# Substitutions in a nanobody against a DUF4313 protein

A tryptophan sits on a strand of the DUF4313 domain-containing protein from Mammaliicoccus sciuri, beside a loop bearing two glutamates. This aromatic and acidic patch was part of the site addressed by a designed nanobody. All structures and binding effects described here were computed, and none was measured.

Target sequence: MKVNYNNKTLKIDVELYLTGTTGIIAYDEDGEVYGQLTTNTVVPMLEEWITVDTNNYPSVDKALIEAGIIEQEPITYVHSGFCSYPMYSLTDEVCSIALESSE

Starting nanobody: DVQLQESGGGLVQAGGSLRLSCAASGSVDDFRRMGWWRQAPGKEREFVARISKDGTTDLADSVKGRFTISIDSAENTLALQMNRLKPEDTAVYYCFARYRGYYWGQGTQVTVSS

Predicted complex (target, then binder):
Amino acid sequence: MKVNYNNKTLKIDVELYLTGTTGIIAYDEDGEVYGQLTTNTVVPMLEEWITVDTNNYPSVDKALIEAGIIEQEPITYVHSGFCSYPMYSLTDEVCSIALESSE
Amino acid sequence: DVQLQESGGGLVQAGGSLRLSCAASGSVDDFRRMGWWRQAPGKEREFVARISKDGTTDLADSVKGRFTISIDSAENTLALQMNRLKPEDTAVYYCFARYRGYYWGQGTQVTVSS
Repeated sequence: MKVNYNNKTLKIDVELYLTGTTGIIAYDEDGEVYGQLTTNTVVPMLEEWITVDTNNYPSVDKALIEAGIIEQEPITYVHSGFCSYPMYSLTDEVCSIALESSE
Repeated sequence: DVQLQESGGGLVQAGGSLRLSCAASGSVDDFRRMGWWRQAPGKEREFVARISKDGTTDLADSVKGRFTISIDSAENTLALQMNRLKPEDTAVYYCFARYRGYYWGQGTQVTVSS
């Protein structure tokens, strides 16, 4: 999957972690790790609910929406310290890919 | 697309009970997940309860033991039974459903007076 962010084309990997949460890892076109675009959350009871790290990656949620990775409206906001992180649902297509990769 | 309509909200005294219903335009048995979120004035939307297609349920810690979520296939509705209500339960309650997309109702007001 590809996302345009900060004048870069990033390759996106959606992974289910051992904790039962889902993460989004971004890679440069050179294959080097750009960063983790998601934060760990306390609320996720489904693999499809993710919290986007808009603190370290400003407006990356908008880029993920534009790429069809997350649904357009945040479900809620998760507060941690003085930061607020939007929580989104993954799109149905991305949920299917994440579940298949767990095989 | 899926349309969801909540009902059953209202004003109730603390310690009382309410039963919320959510009617769906599609068959409730076909949804991957259904559930409830709520939003109190000045607060972010908060998870309340979820039921999955296989019957598995999850409830927020703040409502465990007081709220029960269920599907009524005969009435084609999702229900939330709310017992021992507290003023802190005052909020707009939203029904959601996961099918191919994510669908929301318009909300129903629950007000718990002390």

Numbering is sequential along each chain, without an antibody scheme. The nanobody's framework residues Trp37 and Phe47 lay against that tryptophan, target Trp49, while its CDR loops reached toward target Glu47, Glu48, Glu71 and Asp92.

Each trial modified the running best, initially the starting design, and only improvements were carried forward. Substituted residues always belong to the binder, and the residues they touch to the target.

## Trial 1: Tyr102 to His

Tyr102, in CDR3, hydrogen-bonded to Trp49 and packed against it and Ser89. With histidine there, engagement with the target was predicted to be impaired. No reliable pose emerged; the smaller ring may have filled the space less well.

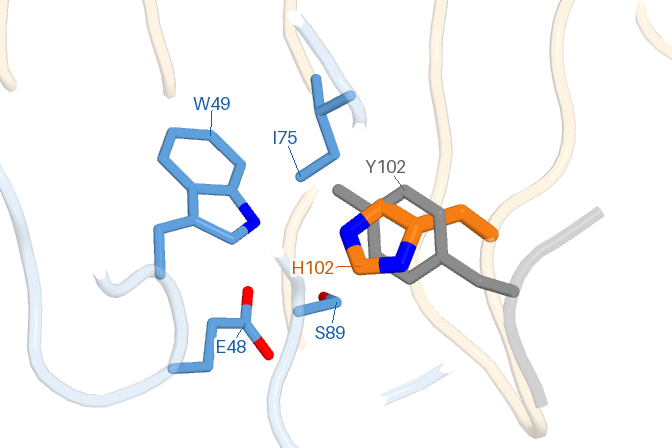
Tyr102 to His near Trp49 and Ser89, with the old side chain gray, the new one orange and target residues blue. In every panel, a dashed line is a polar contact in that particular model; some don't hold up in repeat predictions, and the text doesn't count them.

## Trial 2: Asp58 to Leu

Asp58, in CDR2, only grazed Met45. In silico, leucine lowered affinity. The variant could not be placed with confidence, and so marginal a contact does not explain the loss.

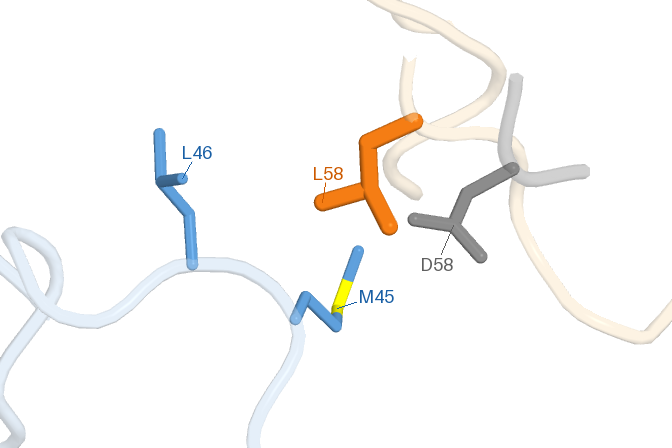
Asp58 to Leu near Met45 and Leu46.

## Trial 3: Ser52 to Ala

Ser52, in CDR2, had no lasting contact with the target. The predicted consequence of alanine was preserved binding. Alanine made no lasting contact either, suggesting that the hydroxyl mattered little, and the running best stood.

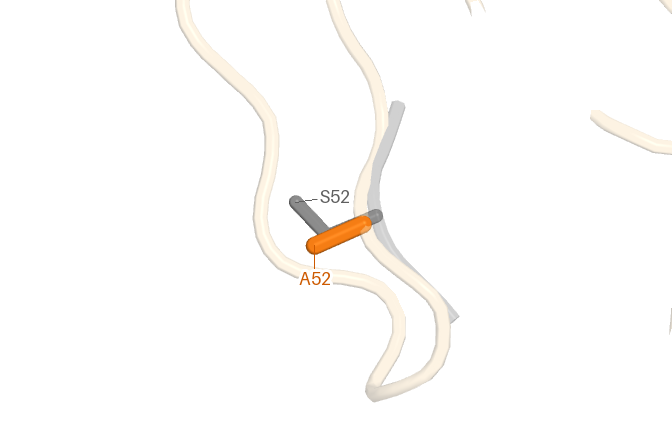
Ser52 to Ala, with no target residue close enough to draw.

## Trial 4: Arg50 to Leu and Tyr99 to Ser

Arg50, in CDR2, hydrogen-bonded to the Met45 backbone and packed on Leu46, while Tyr99, in CDR3, brushed Asp92. A binder taking on both substitutions was expected to engage less well. Its pose was uncertain. Leucine cannot supply arginine's hydrogen bond, though either substitution could have been responsible.

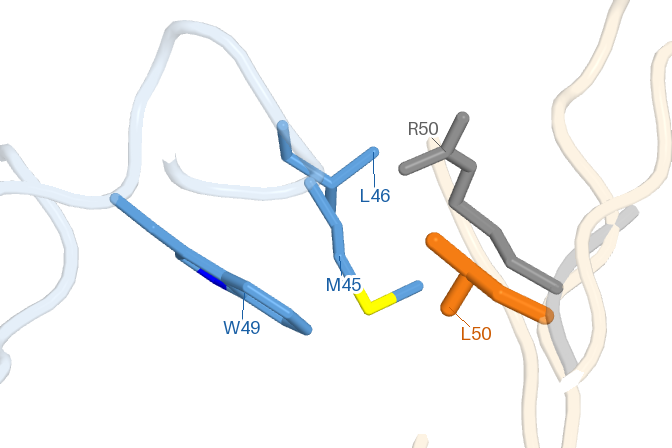
Arg50 to Leu near Met45, Leu46 and Trp49.

## Trial 5: Phe96 to His and Gly101 to Arg

In CDR3, Phe96 rested on Trp49 and Gly101 lay at the edge of Glu71. The pair lowered computed affinity and left no dependable pose. A more polar ring may have suited Trp49 poorly, or the loop may have needed glycine's flexibility.

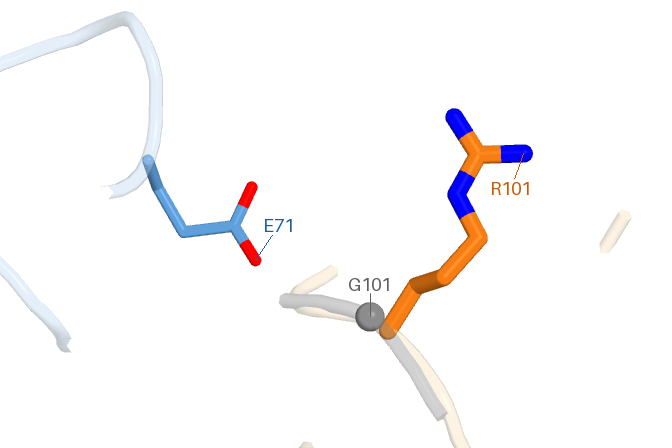
Gly101 to Arg near Glu71, with the variant laid onto the earlier pose.

## Trial 6: Arg98 to His

Arg98, in CDR3, formed salt bridges with Glu71 and Asp92 and hydrogen bonds with Ser89 and the Leu90 backbone. The predicted consequence of histidine was greatly strengthened binding, and this variant became the running best.

His98 gave up the salt bridges but hydrogen-bonded to Glu48, Glu71, Ser89 and the Leu90 backbone. Binder Arg50 also traded its bond to Met45 for a salt bridge with Glu48. The compact ring probably let the surfaces settle together differently, showing that an acidic site need not favor arginine everywhere.

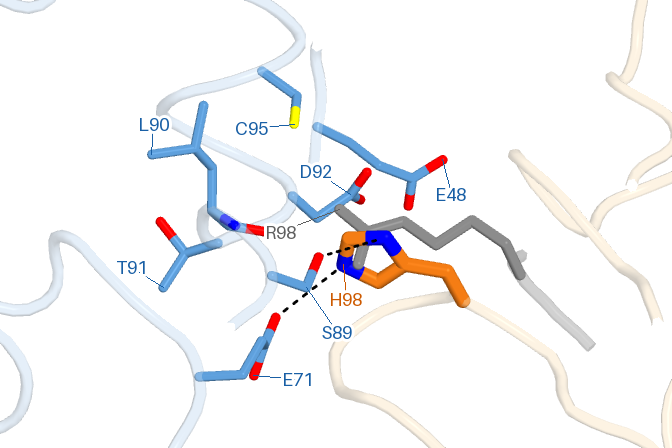
Arg98 to His among Glu48, Glu71, Ser89, Leu90 and Asp92.

## Trial 7: Arg100 to Gln and Tyr102 to Asp

Arg100, in CDR3, skimmed Asp92; Tyr102 hydrogen-bonded to Trp49 and now packed on Glu71, Ile75 and Ser89. With both substitutions, engagement was predicted to be greatly enhanced, and both entered the running best.

Gln100 bonded to Asp92 through its own backbone, and Asp102 packed on Glu71 and hydrogen-bonded to Ser89. Binder Phe47 also reached target Pro44. Shorter side chains may have seated CDR3 more snugly, but neither substitution can take the credit alone.

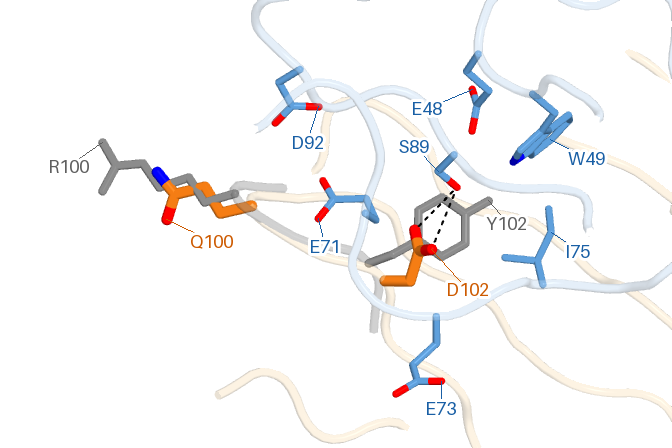
Tyr102 to Asp and Arg100 to Gln near Trp49, Glu71, Ser89 and Asp92.

## Trial 8: Phe96 to Met and Tyr99 to Glu

Phe96 still lay against Trp49, and Tyr99 at the fringe of Asp92. In silico, these substitutions sharply lowered affinity. No convincing pose remained. Losing the aromatic ring and bringing a negative charge near Asp92 were both plausible causes.

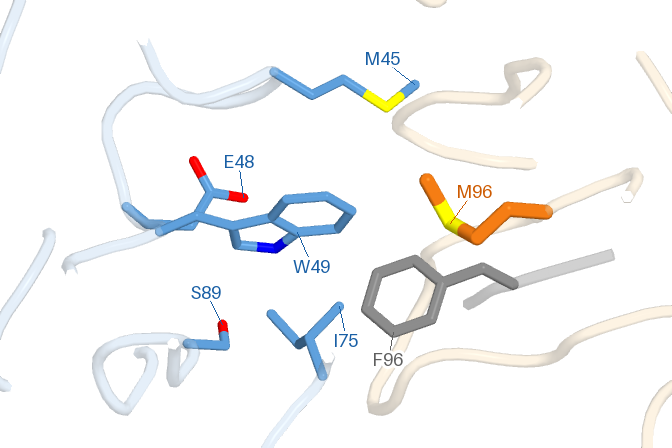
Phe96 to Met near Glu48, Trp49 and Ile75.

## Trial 9: Arg33 to Lys and His98 to Arg

Arg33, in CDR1, packed on Glu48 and formed a salt bridge with it; His98 bonded to Glu71 and the Leu90 backbone. The predicted consequence was much weaker binding, with no trustworthy pose. Restoring arginine probably undid the benefit of His98, although lysine may have added to the loss.

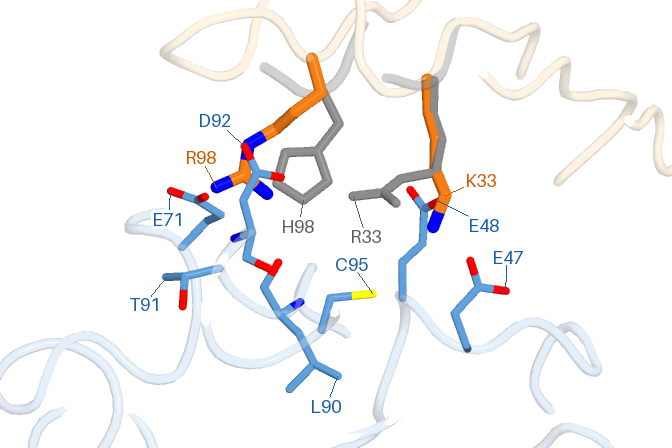
His98 to Arg and Arg33 to Lys near Glu48, Glu71 and Asp92, with the variant laid onto the earlier pose.

## Trial 10: Phe96 to Trp and Tyr99 to His

Phe96 packed on Trp49, while Tyr99 made only glancing contact with Asp92. A binder carrying both substitutions was expected to engage better, and it became the running best.

Trp96 covered Glu48 as well as Trp49, His99 remained peripheral, and binder His98 gained a hydrogen bond to Asp92. The broader aromatic surface offers a likely explanation, though it was not tested separately.

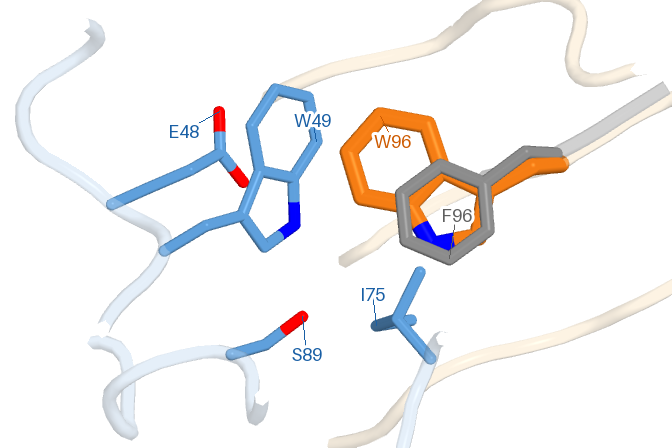
Phe96 to Trp near Glu48 and Trp49.

## Trial 11: Arg50 to Lys and Asp58 to Lys

Arg50 now packed on Leu46 and Trp49 and formed salt bridges with Glu47 and Glu48; Asp58 touched Leu46. The lysines greatly lowered computed affinity.

Lys50 kept the salt bridges but left Leu46, and Lys58 moved to Met45. Binder Phe47, Trp96 and Asp102 each lost some packing. Positive charge alone was apparently insufficient without the surrounding fit.

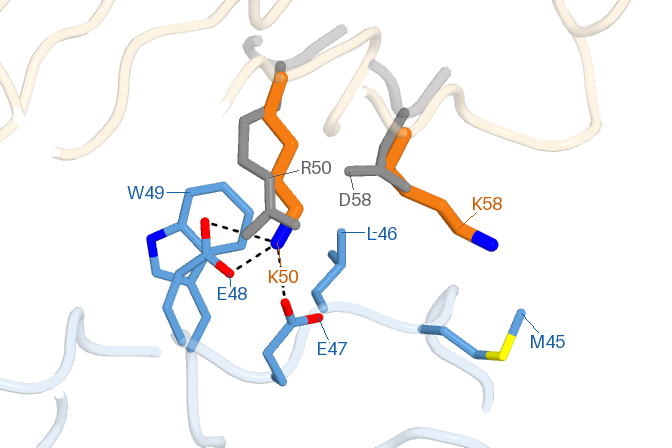
Arg50 to Lys and Asp58 to Lys along the stretch from Met45 to Trp49.

## Trial 12: Arg50 to His and Asp102 to Leu

Arg50 paired with Glu47 and Glu48, while Asp102 packed on Glu71 and bonded to Ser89. The modelled consequence was severely weakened binding. His50 retained only Leu46, and Leu102 merely brushed Glu71, Glu73 and Ile75. Losing polar contacts at both positions probably loosened the fit.

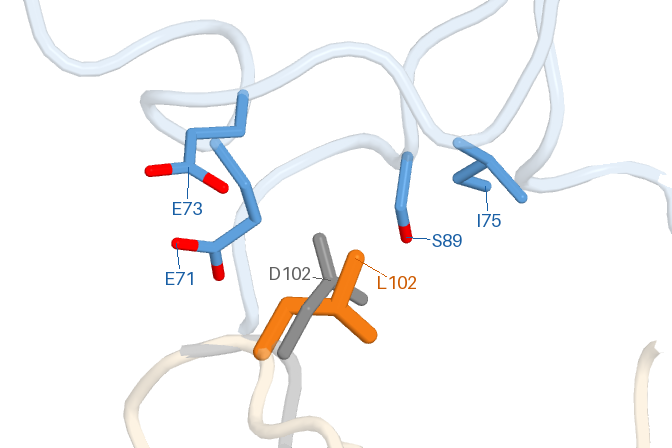
Asp102 to Leu near Glu71, Glu73, Ile75 and Ser89.

## Trial 13: Arg50 to Tyr and His99 to Lys

Arg50 spanned Leu46 through Trp49, whereas His99 scarcely met Asp92. With these substitutions, engagement was predicted to be badly impaired. Tyr50 packed on Leu46 without salt bridges, and Lys99 found no stable partner. An uncharged ring seemed a poor match for the glutamates.

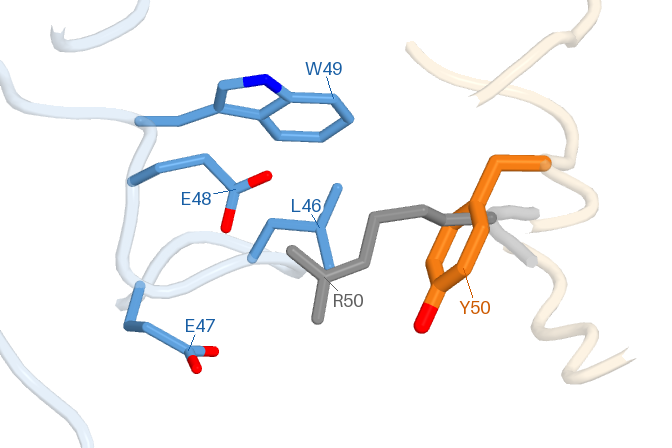
Arg50 to Tyr near Leu46, Glu47, Glu48 and Trp49.

## Trial 14: Arg33 to Phe and Gly101 to Leu

Arg33 formed salt bridges with Glu47 and Glu48, and the Gly101 backbone bonded to Glu71. In silico, affinity fell steeply, and the pose became unreliable. Phenylalanine removed a complementary charge, while leucine may have crowded or stiffened CDR3.

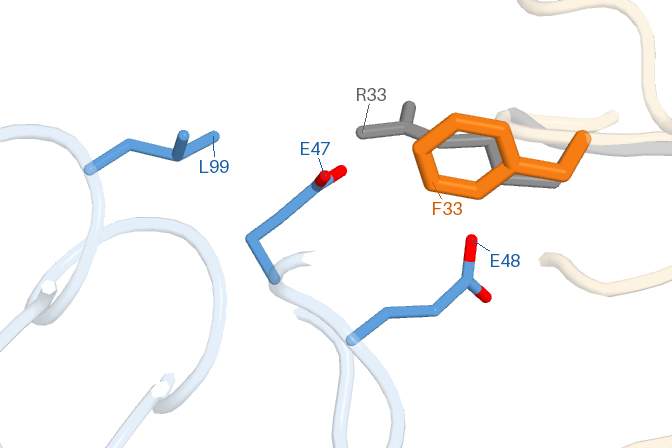
Arg33 to Phe near Glu47 and Glu48, with the variant laid onto the earlier pose.

## Trial 15: His99 to Asp and Asp102 to Tyr

His99 grazed Asp92, and Asp102 contacted Glu71 and Ser89. The predicted consequence was far weaker binding, without a credible pose. Asp99 may have been repelled by target Asp92, and tyrosine may have been too bulky for the remodelled loop.

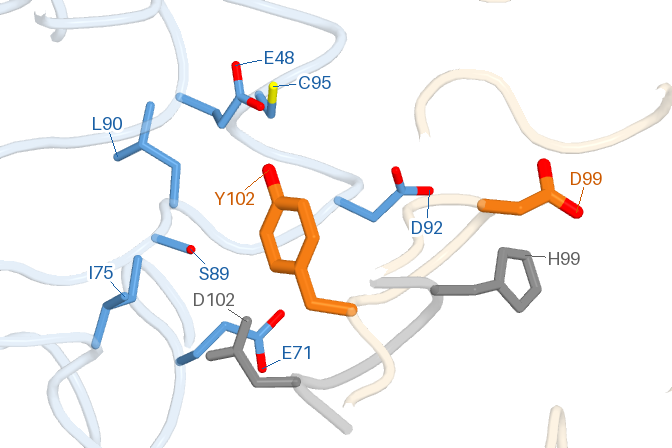
Asp102 to Tyr and His99 to Asp near Glu71, Ser89 and Asp92.

## Trial 16: Arg32 to Ser

Arg32, in CDR1, formed a salt bridge with Asp92 and packed on Cys95, both in a target helix. With serine there, engagement was expected to be preserved, so the running best kept arginine. Ser32 hydrogen-bonded to Asp92, which apparently sufficed.

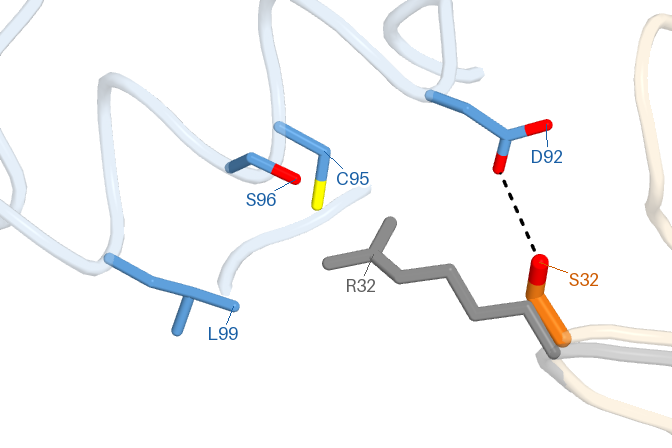
Arg32 to Ser near Asp92 and Cys95.

## Trial 17: Arg32 to Tyr and Asp102 to Tyr

Arg32 touched Asp92 and Cys95, while Asp102 touched Glu71 and Ser89. The tyrosines sharply lowered computed affinity.

Tyr32 packed on the same residues without a polar bond. Tyr102 regained its earlier contacts, including the bond to Trp49, but binder Arg33 and Trp96 stopped packing on Glu48. The added bulk may have disturbed its neighbors more than it helped.

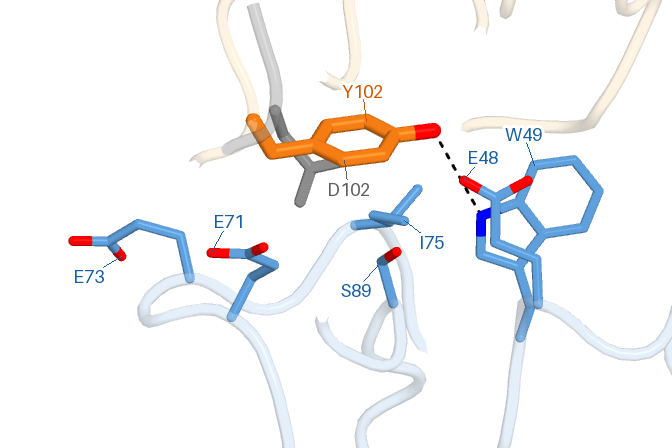
Asp102 to Tyr near Trp49, Glu71, Ile75 and Ser89.

## Trial 18: Arg32 to His and Arg50 to Asn

Arg32 paired with Asp92, and Arg50 with Glu47 and Glu48. The predicted consequence was greatly weakened binding. His32 held no lasting contact, Asn50 only skimmed Leu46, and binder His98 lost its bond to Glu71. Since serine had been tolerated at position 32, suspicion fell more on position 50, without proof.

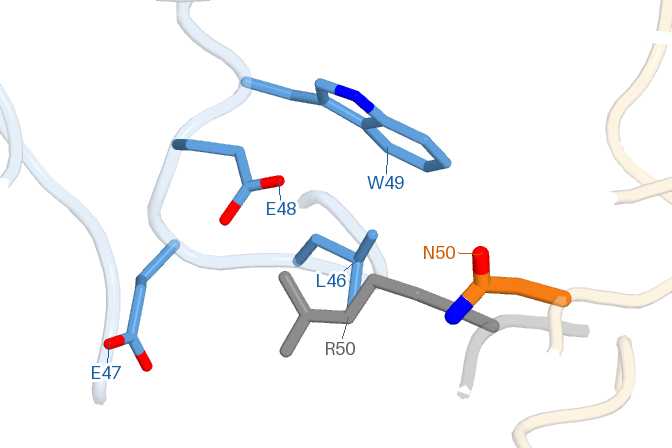
Arg50 to Asn near Leu46, Glu47, Glu48 and Trp49.

## The resulting design

The overall best came from trial 10 and carried Trp96, His98, His99, Gln100 and Asp102, all in CDR3. It was predicted to bind far better than the starting design, with a confidently modelled interface.

Final nanobody: DVQLQESGGGLVQAGGSLRLSCAASGSVDDFRRMGWWRQAPGKEREFVARISKDGTTDLADSVKGRFTISIDSAENTLALQMNRLKPEDTAVYYCWAHHQGDYWGQGTQVTVSS

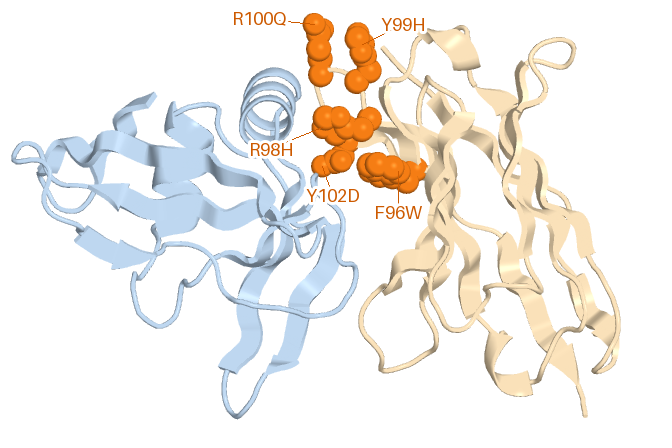
The final complex, with the target pale blue, the binder pale orange and the substituted side chains as orange spheres.

## What this target wants from a binder

The predictions favor aromatic cover for target Trp49, supplied by binder Trp37, Phe47 and Trp96. The binder's framework also held the strand from Ile75 to His79 through Trp37, Glu44, Arg45 and Trp104, although those positions were never varied.

Facing target Glu47 and Glu48, the predictions favor arginines at binder positions 33 and 50. Every replacement fared worse, lysine included, though always alongside another substitution. Position 32 accepted arginine or serine, either of which bonded to target Asp92.

Toward target Glu71, Ser89 and Asp92, the favored CDR3 was compact and polar: His98, the best-isolated gain, with Gln100, Gly101 and Asp102. On evidence mostly from paired substitutions, the things to avoid are arginine at 98, acidic residues at 99, large side chains at 101, smaller or nonaromatic ones at 96, and a return to bulk at 102.